# Substitutions in a minibinder against a cold-shock domain protein

## The starting design

The starting design is a 90-residue minibinder that lays its β-sheet against the strands and loops of a protein containing a cold-shock domain (CSD).

Target: MAMNGTITTWFQDKGFGFIKDENGDNRYFHVIKVANPDLIKKDAAVTFEPTTNNKGLSAFAVKVLPESKYIFIAGERIKLTAIKSYVVFSEEVPASSRIDKENTVLSVGILMNNIKPKSAAQADEMRTLKKLAITTFQGATLIFSEDEIDIDATVKMLKV

Starting binder: EPRVEIIKADEGIDYQIFYIDDDYENIVIIILKDSSDAEEFVQSILDLYPGIEVYYDEDNGLYFIIIDLEEFDYVDVEADGNTLEIEIEN

The two are predicted to dock like this:
């Protein structure tokens, strides 16, 4: 059964190295057991088949995952090549009720005719919220708001 | 005459041992987590066999002792609990 790991040590001139597996153990691998040896480097992610026979922990059928071009958005790891399109847009959403529940209720006089404070009601009613929608080639759409992520920084990474 | 050397570490050394005997390599690799006991063990090996390769990985705090089994008549590495012993016959 295939496992995931990270190359921690690569002795290039010897042709072998070590993978840290999901359990935190070091596993020996030889370059001849790597499907794509040109991509071997320290810190590269790999998949491999583990062997536990008699000689220590080792790995075969090693595949170096292409370094990626992944982006982390709100804890999601998204491969850049899987992104079909993205769009930044704005929606009007209710303003935070934090201010309005406490301060508007605090001002019971706000319900009076002469103190319908437009500012409190306006702050309570709507605000403009910037959002980012990412569509993948597999058809998923992921939507993030500026309250969750830094949209401008994320878009900058998507344009590379 | 061959000499047999036994190099022992105090209890508490964190280690892994790899015996590689295949078409490509005939070696023993000992990985030691850095500690004063590990540093003493490594120094003892190098004092007796300065040709044995030792590498230190600063990022992970690991010593790699690589022993070419073609260079020695006999190499045996025994682990018992947290005690590590190496026997070398030249």

All structures and binding effects described here are computed, not measured.

The binder's Phe18, Ile20, Ile27, Ile29, Ile31, Phe64 and Ile66 cover an aromatic patch formed by the target's Phe11, Phe16, Phe18 and Tyr28. Around the rim, binder Glu53 forms a salt bridge with target Lys14, and binder Asp57 and Asp59 pair with target Lys42. Each design below is made from, and compared with, the best one so far, called the current lead. Substitutions are always in the binder.

## Phe18 to Trp and Glu25 to Ile

Phe18, on the binder's second strand, packs against the target's own Phe18 and its Asn26, Tyr28, Gly56 and Leu57. Glu25, on the third strand, touches target Phe16. Replacing them with Trp and Ile is predicted to be very harmful, and the starting design remains the lead. No reliable bound arrangement emerges, so there are no contacts to show whether the larger ring, the lost charge or their combination is responsible.

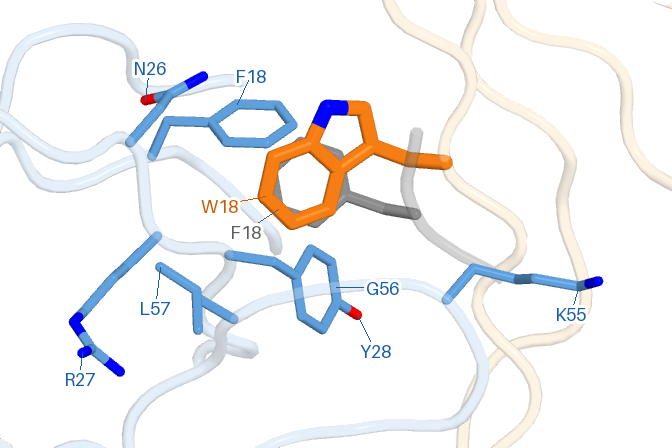
Phe18 to Trp, with the old side chain in gray, the new one in orange and target residues, including Phe18, Asn26 and Tyr28, in blue. In every panel, a dashed line is a polar contact in that particular model; the description keeps to bonds found in a majority of the models.

## Tyr24 to Thr and Phe64 to Leu

Tyr24, in a loop, rests on the target's His30 and Ile32, while Phe64, on the fifth strand, covers its Thr9, Phe11 and Phe18. With Thr and Leu in their places, the design ranks about level with the lead and is not kept. Thr24 retains both partners. Leu64 loses Thr9 but still meets both rings, and binder Ile66 now reaches target Phe11, which may offset the smaller side chain.

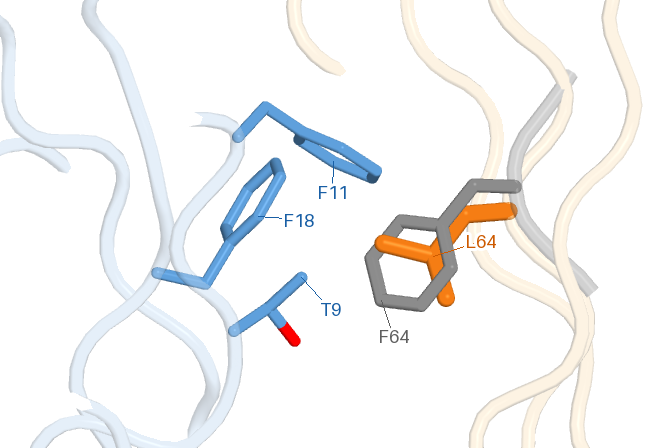
Phe64 to Leu, with target Thr9, Phe11 and Phe18.

## Ile31 to Met

Ile31, on the third strand, lies against the target's Phe18 and Asn26. The Met variant ranks better and becomes the current lead. Met31 has the same partners, but the surroundings adjust: binder Asp57 gains a hydrogen bond to target Thr9, and binder Asn60 gains one to the backbone of target Thr8. The binder's Phe18 picks up target Arg27 while losing contacts that include Tyr28 and Leu57. The flexible, unbranched Met may let the two sheets settle together more comfortably.

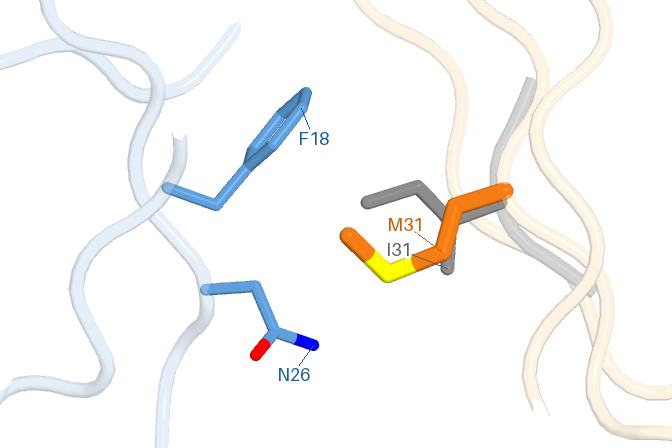
Ile31 to Met, with target Phe18 and Asn26.

## Tyr19 to Trp and Ser35 to Asn

Tyr19, on the second strand, packs on target Lys55 and shares a backbone hydrogen bond with it. Ser35 is a loop residue with no lasting target contact. Changing them to Trp and Asn is predicted to be harmless but brings no gain, so the lead stands. Trp19 still lies against Lys55, though without the hydrogen bond, and Asn35 makes no steady contact. Either ring can probably shelter the lysine's hydrocarbon chain.

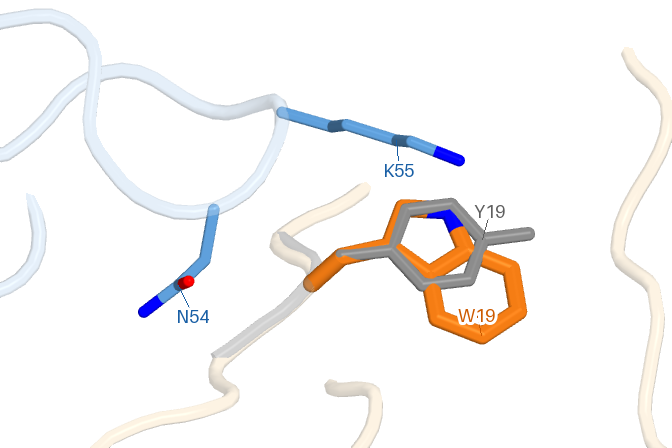
Tyr19 to Trp, with target Asn54 and Lys55.

## Asp57 to Phe and Thr83 to Tyr

Asp57, on the fourth strand, hydrogen-bonds to target Thr9 and forms a salt bridge with target Lys42. Thr83, on the seventh strand, is outside the interface. By the model, the design with Phe57 and Tyr83 is far less likely to bind, and it is dropped. Phe57 can make neither polar interaction and instead packs on the target's Phe11 and Lys14, while binder Glu53 loses its salt bridge to Lys14. Tyr83 makes no steady contact, so disruption of the charged rim is the likelier cause.

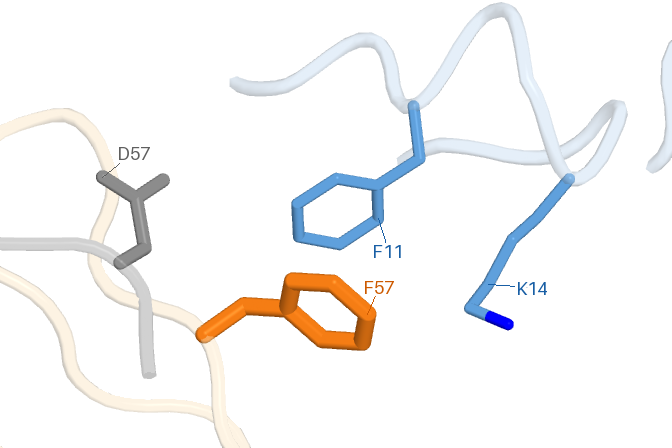
Asp57 to Phe, with target Phe11 and Lys14 and the old binder laid onto the new pose.

## Ala9 to Ser and Glu87 to Ile

Neither Ala9, on the first strand, nor Glu87, on the seventh, is in regular contact with the target. Substituting Ser and Ile leaves the ranking about the same, and the lead is retained. The new residues also stay out of the interface. Binder Tyr19 stops packing on target Lys55, at no evident cost.

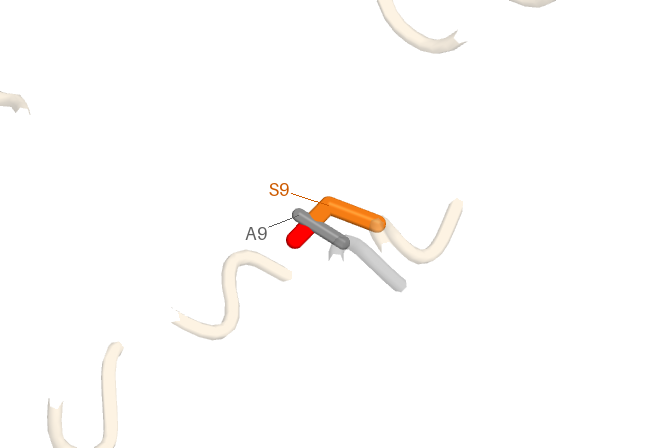
Ala9 to Ser, with no target residue near enough to draw.

## Phe18 to Trp and Tyr55 to Glu

In the current lead, binder Phe18 packs on the target's Phe18, Asn26 and Arg27. Tyr55, on the fourth strand, lies against target Phe11 and Lys14. The design with Trp18 and Glu55 is superior by the score and takes over as lead, carrying Met31 with it.

Trp18 spans the target's Phe18, Asn26, Tyr28 and Gly56 and hydrogen-bonds to the backbone of Leu57, something a Phe side chain cannot do. Glu55 preserves the old packing and adds a salt bridge to Lys14, although it also comes near the like-charged target Asp13. Either substitution could account for the gain. The earlier poor result with Trp18 may therefore reflect the accompanying Ile25, or the absence of Met31 and Glu55.

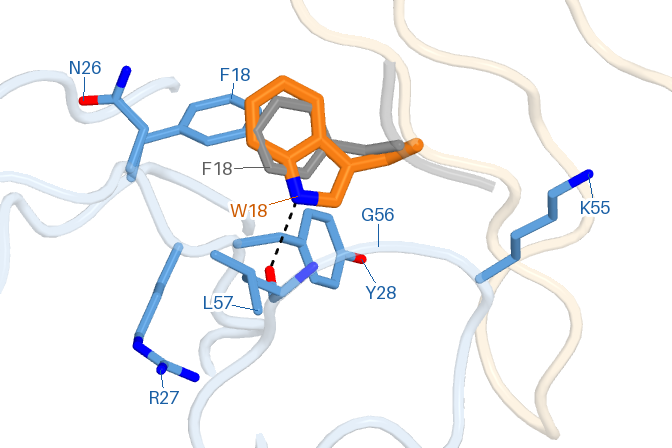
Phe18 to Trp, with target residues including Phe18, Asn26, Tyr28, Gly56 and Leu57.

## Phe64 to Gln

Binder Phe64 covers the target's Thr9, Phe11 and Phe18. With Gln here, the design ranks far lower and is discarded. The model finds no convincing way to dock it. A polar amide is probably a poor cover for two aromatic rings, whereas the nonpolar Leu was tolerated in an earlier design.

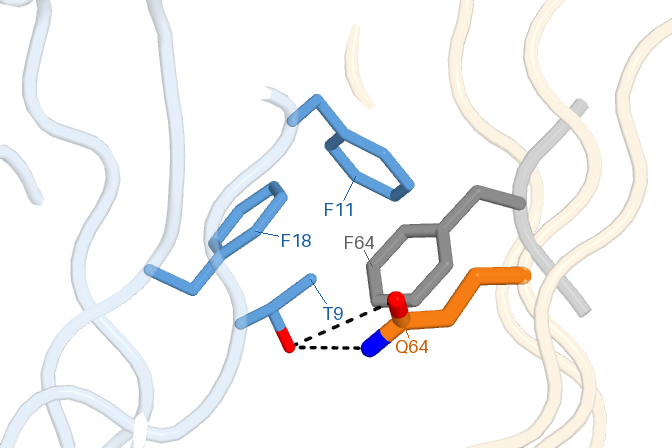
Phe64 to Gln, with target Thr9, Phe11 and Phe18.

## Glu39 to Gln and Asp57 to Glu

Glu39 sits in the binder's helix, clear of the target, while Asp57 engages target Thr9 and Lys42. The change to Gln39 and Glu57 is predicted to be harmful, so the lead stays. Gln39 remains clear. Glu57 leaves both partners for the target's Phe11 and Lys14, forming a salt bridge with Lys14 close to target Asp13. Binder Glu53 loses its own bridge to that lysine, so the rim appears to trade two salt bridges for one.

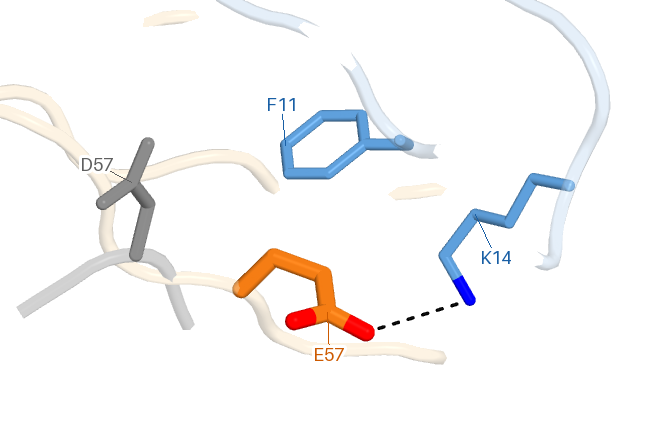
Asp57 to Glu, with target Phe11 and Lys14 and the old binder laid onto the new pose.

## Asp57 to Glu

Here Asp57, the partner of target Thr9 and Lys42, becomes Glu with no other substitution. This design also ranks worse than the lead and is set aside. The same rearrangement appears, so Gln39 is not needed to produce it: Glu57 takes up target Lys14, binder Asp59 moves onto target Thr9, and binder Glu55 loses target Phe11. Charge alone does not seem sufficient here. The short reach of Asp probably suits the spacing of Thr9 and Lys42.

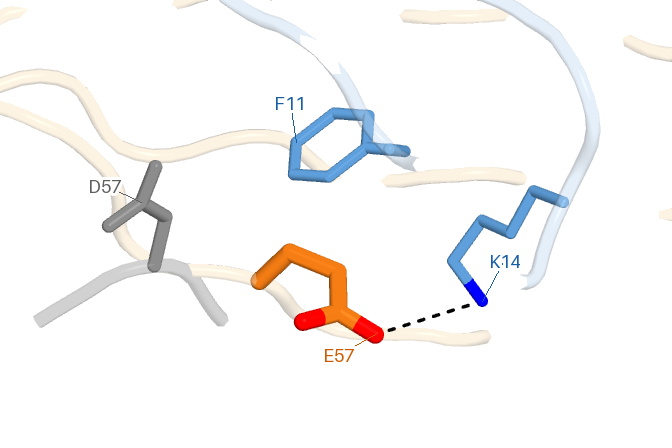
Asp57 to Glu beside target Phe11 and Lys14, with the old binder superposed on the new pose.

## Tyr24 to Val and Phe64 to Met

Tyr24 touches the target's His30 and Ile32, and Phe64 its Thr9, Phe11 and Phe18. The Val24 and Met64 design is far inferior by the score and is not carried forward. Val24 keeps His30 but loses Ile32, while Met64 retains all its partners. Such modest changes do not explain so large a drop, particularly as Thr and Leu were tolerated at these positions in an earlier lead.

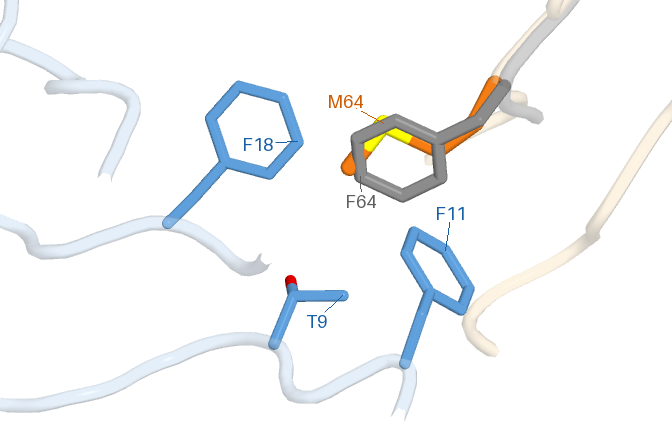
Phe64 to Met, with target Thr9, Phe11 and Phe18.

## Glu71 to Gly

Glu71 lies in a loop and has no steady partner on the target. Gly here is predicted to be neutral, and the lead is unchanged. It makes no contact either, and the added flexibility seems not to disturb the binding face.

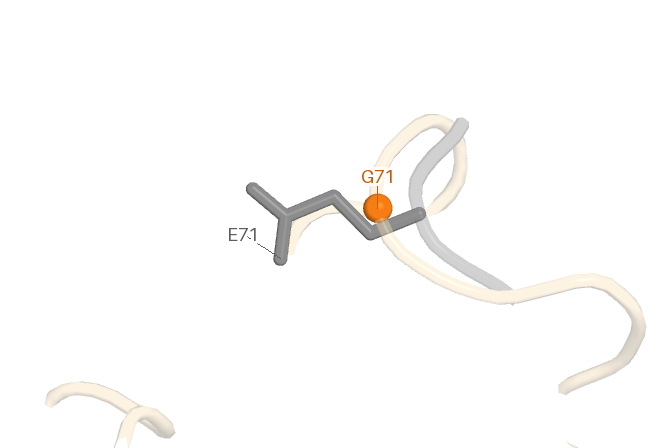
Glu71 to Gly, with no target residue close enough to show.

## Leu84 to Ile

Leu84, on the seventh strand, takes no part in the interface. The Ile variant ranks alongside the lead without replacing it. Ile84 likewise stays off the target, and its similar size and hydrophobicity probably leave the sheet much as it was.

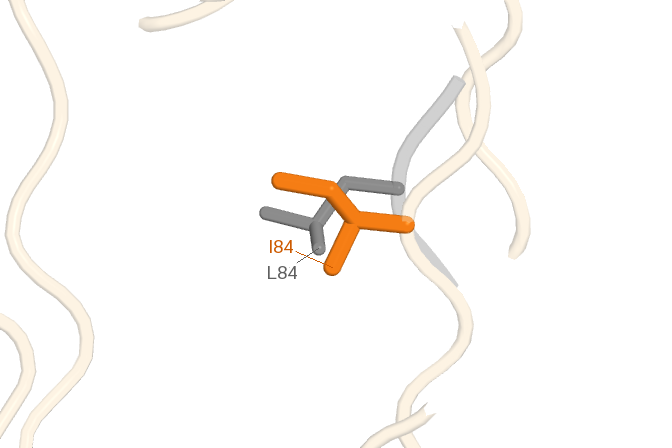
Leu84 to Ile, with no target residue within drawing range.

## Leu48 to Lys

Leu48 is a helix residue without a persistent target contact. With Lys, the design is about as likely to bind, by the model, and the lead holds. The new charge finds no partner on the target, which may be why it matters so little.

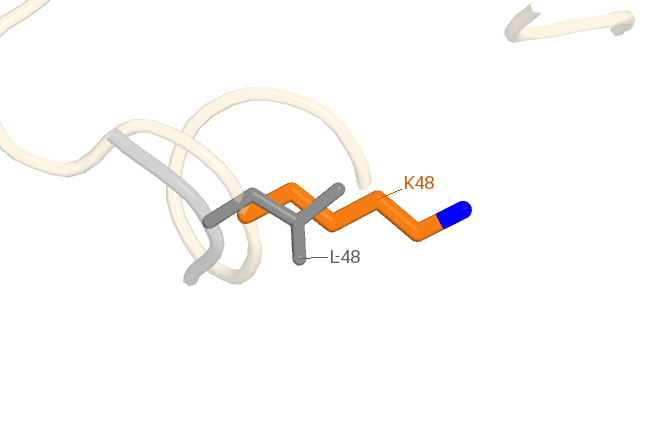
Leu48 to Lys, with no target residue near enough to appear.

## Ile20 to Tyr and Ile66 to Ala

Ile20, on the second strand, packs on target Tyr28, and Ile66, on the fifth, packs on target Lys14 and Phe16. Introducing Tyr20 and Ala66 is predicted to be strongly harmful, and neither is kept. Tyr20 contacts the target's Tyr28 and Lys55, but binder Tyr19 stops packing on Lys55 and binder Tyr24 loses His30 and Ile32. Ala66 only grazes Phe16. Crowding on one side and a gap on the other may both contribute.

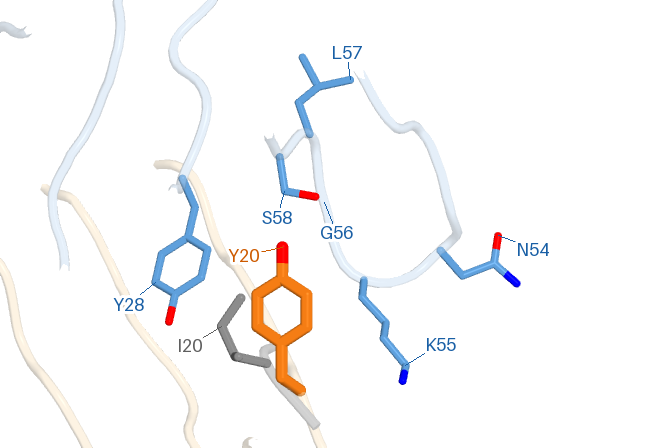
Ile20 to Tyr, with target residues including Tyr28, Lys55 and Leu57.

## Tyr74 to Asp

Tyr74, on the sixth strand, makes no regular contact with the target. Replacing it with Asp has little effect on the ranking, and the lead remains. Asp74 is also outside the interface, which probably explains why so different a side chain is tolerated.

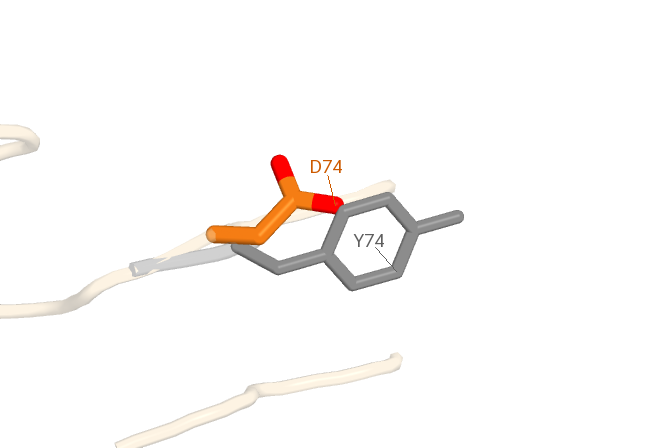
Tyr74 to Asp, with no target residue close enough to draw.

## Gln16 to Arg and Ile27 to Gly

Gln16, on the second strand, hydrogen-bonds to both the side chain and backbone of target Asn26. Ile27, on the third, packs on target Phe16. The design with Arg16 and Gly27 ranks lower and is not adopted. Arg16 loses both hydrogen bonds and merely brushes the target's Asp25 and Leu57, while Gly27 has no side chain to offer Phe16. Either loss could matter, and Gly may also loosen the strand.

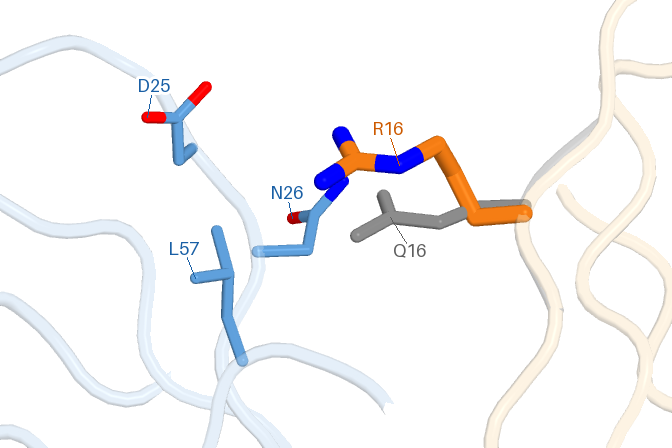
Gln16 to Arg, with target Asp25, Asn26 and Leu57.

## The final design

The best design combines Ile31 to Met, Phe18 to Trp and Tyr55 to Glu. It ranks far higher than the starting design, and its interface is predicted with confidence.

Final binder: EPRVEIIKADEGIDYQIWYIDDDYENIVIIMLKDSSDAEEFVQSILDLYPGIEVEYDEDNGLYFIIIDLEEFDYVDVEADGNTLEIEIEN

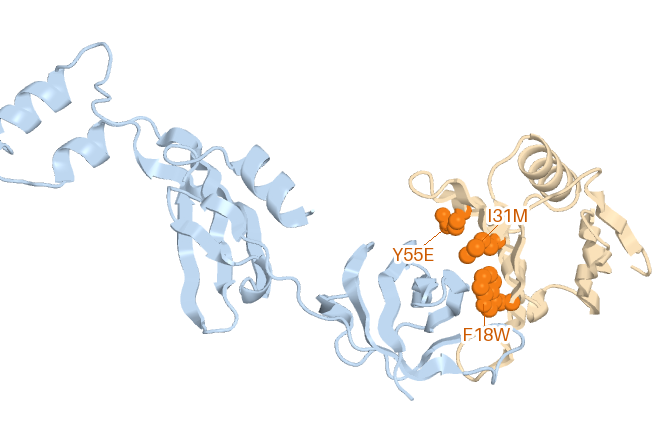
The whole final complex, with the target in pale blue, the binder in pale orange and the side chains that differ from the start as orange spheres.

## What the target wants from a binder

The predictions favor a nonpolar sheet over the target's Phe11, Phe16, Phe18 and Tyr28. The binder supplies Phe at position 64, Met in preference to Ile at 31, and Ile at 20, 27, 29 and 66. Trp at 18 adds reach and a hydrogen bond, though its benefit is seen only together with Glu55.

At the rim, the predictions favor well-placed polar groups: Glu53 and Glu55 for target Lys14, Asp57 and Asp59 for target Lys42, and Gln16 for target Asn26. The clearest things to avoid are a polar residue such as Gln at 64 and a longer side chain at 57, even an acidic one. Paired substitutions also caution against shrinking Ile27 or Ile66, enlarging Ile20, replacing Gln16 or Glu25, or combining Val24 with Met64. Designs altered only outside the interface show little predicted change in binding.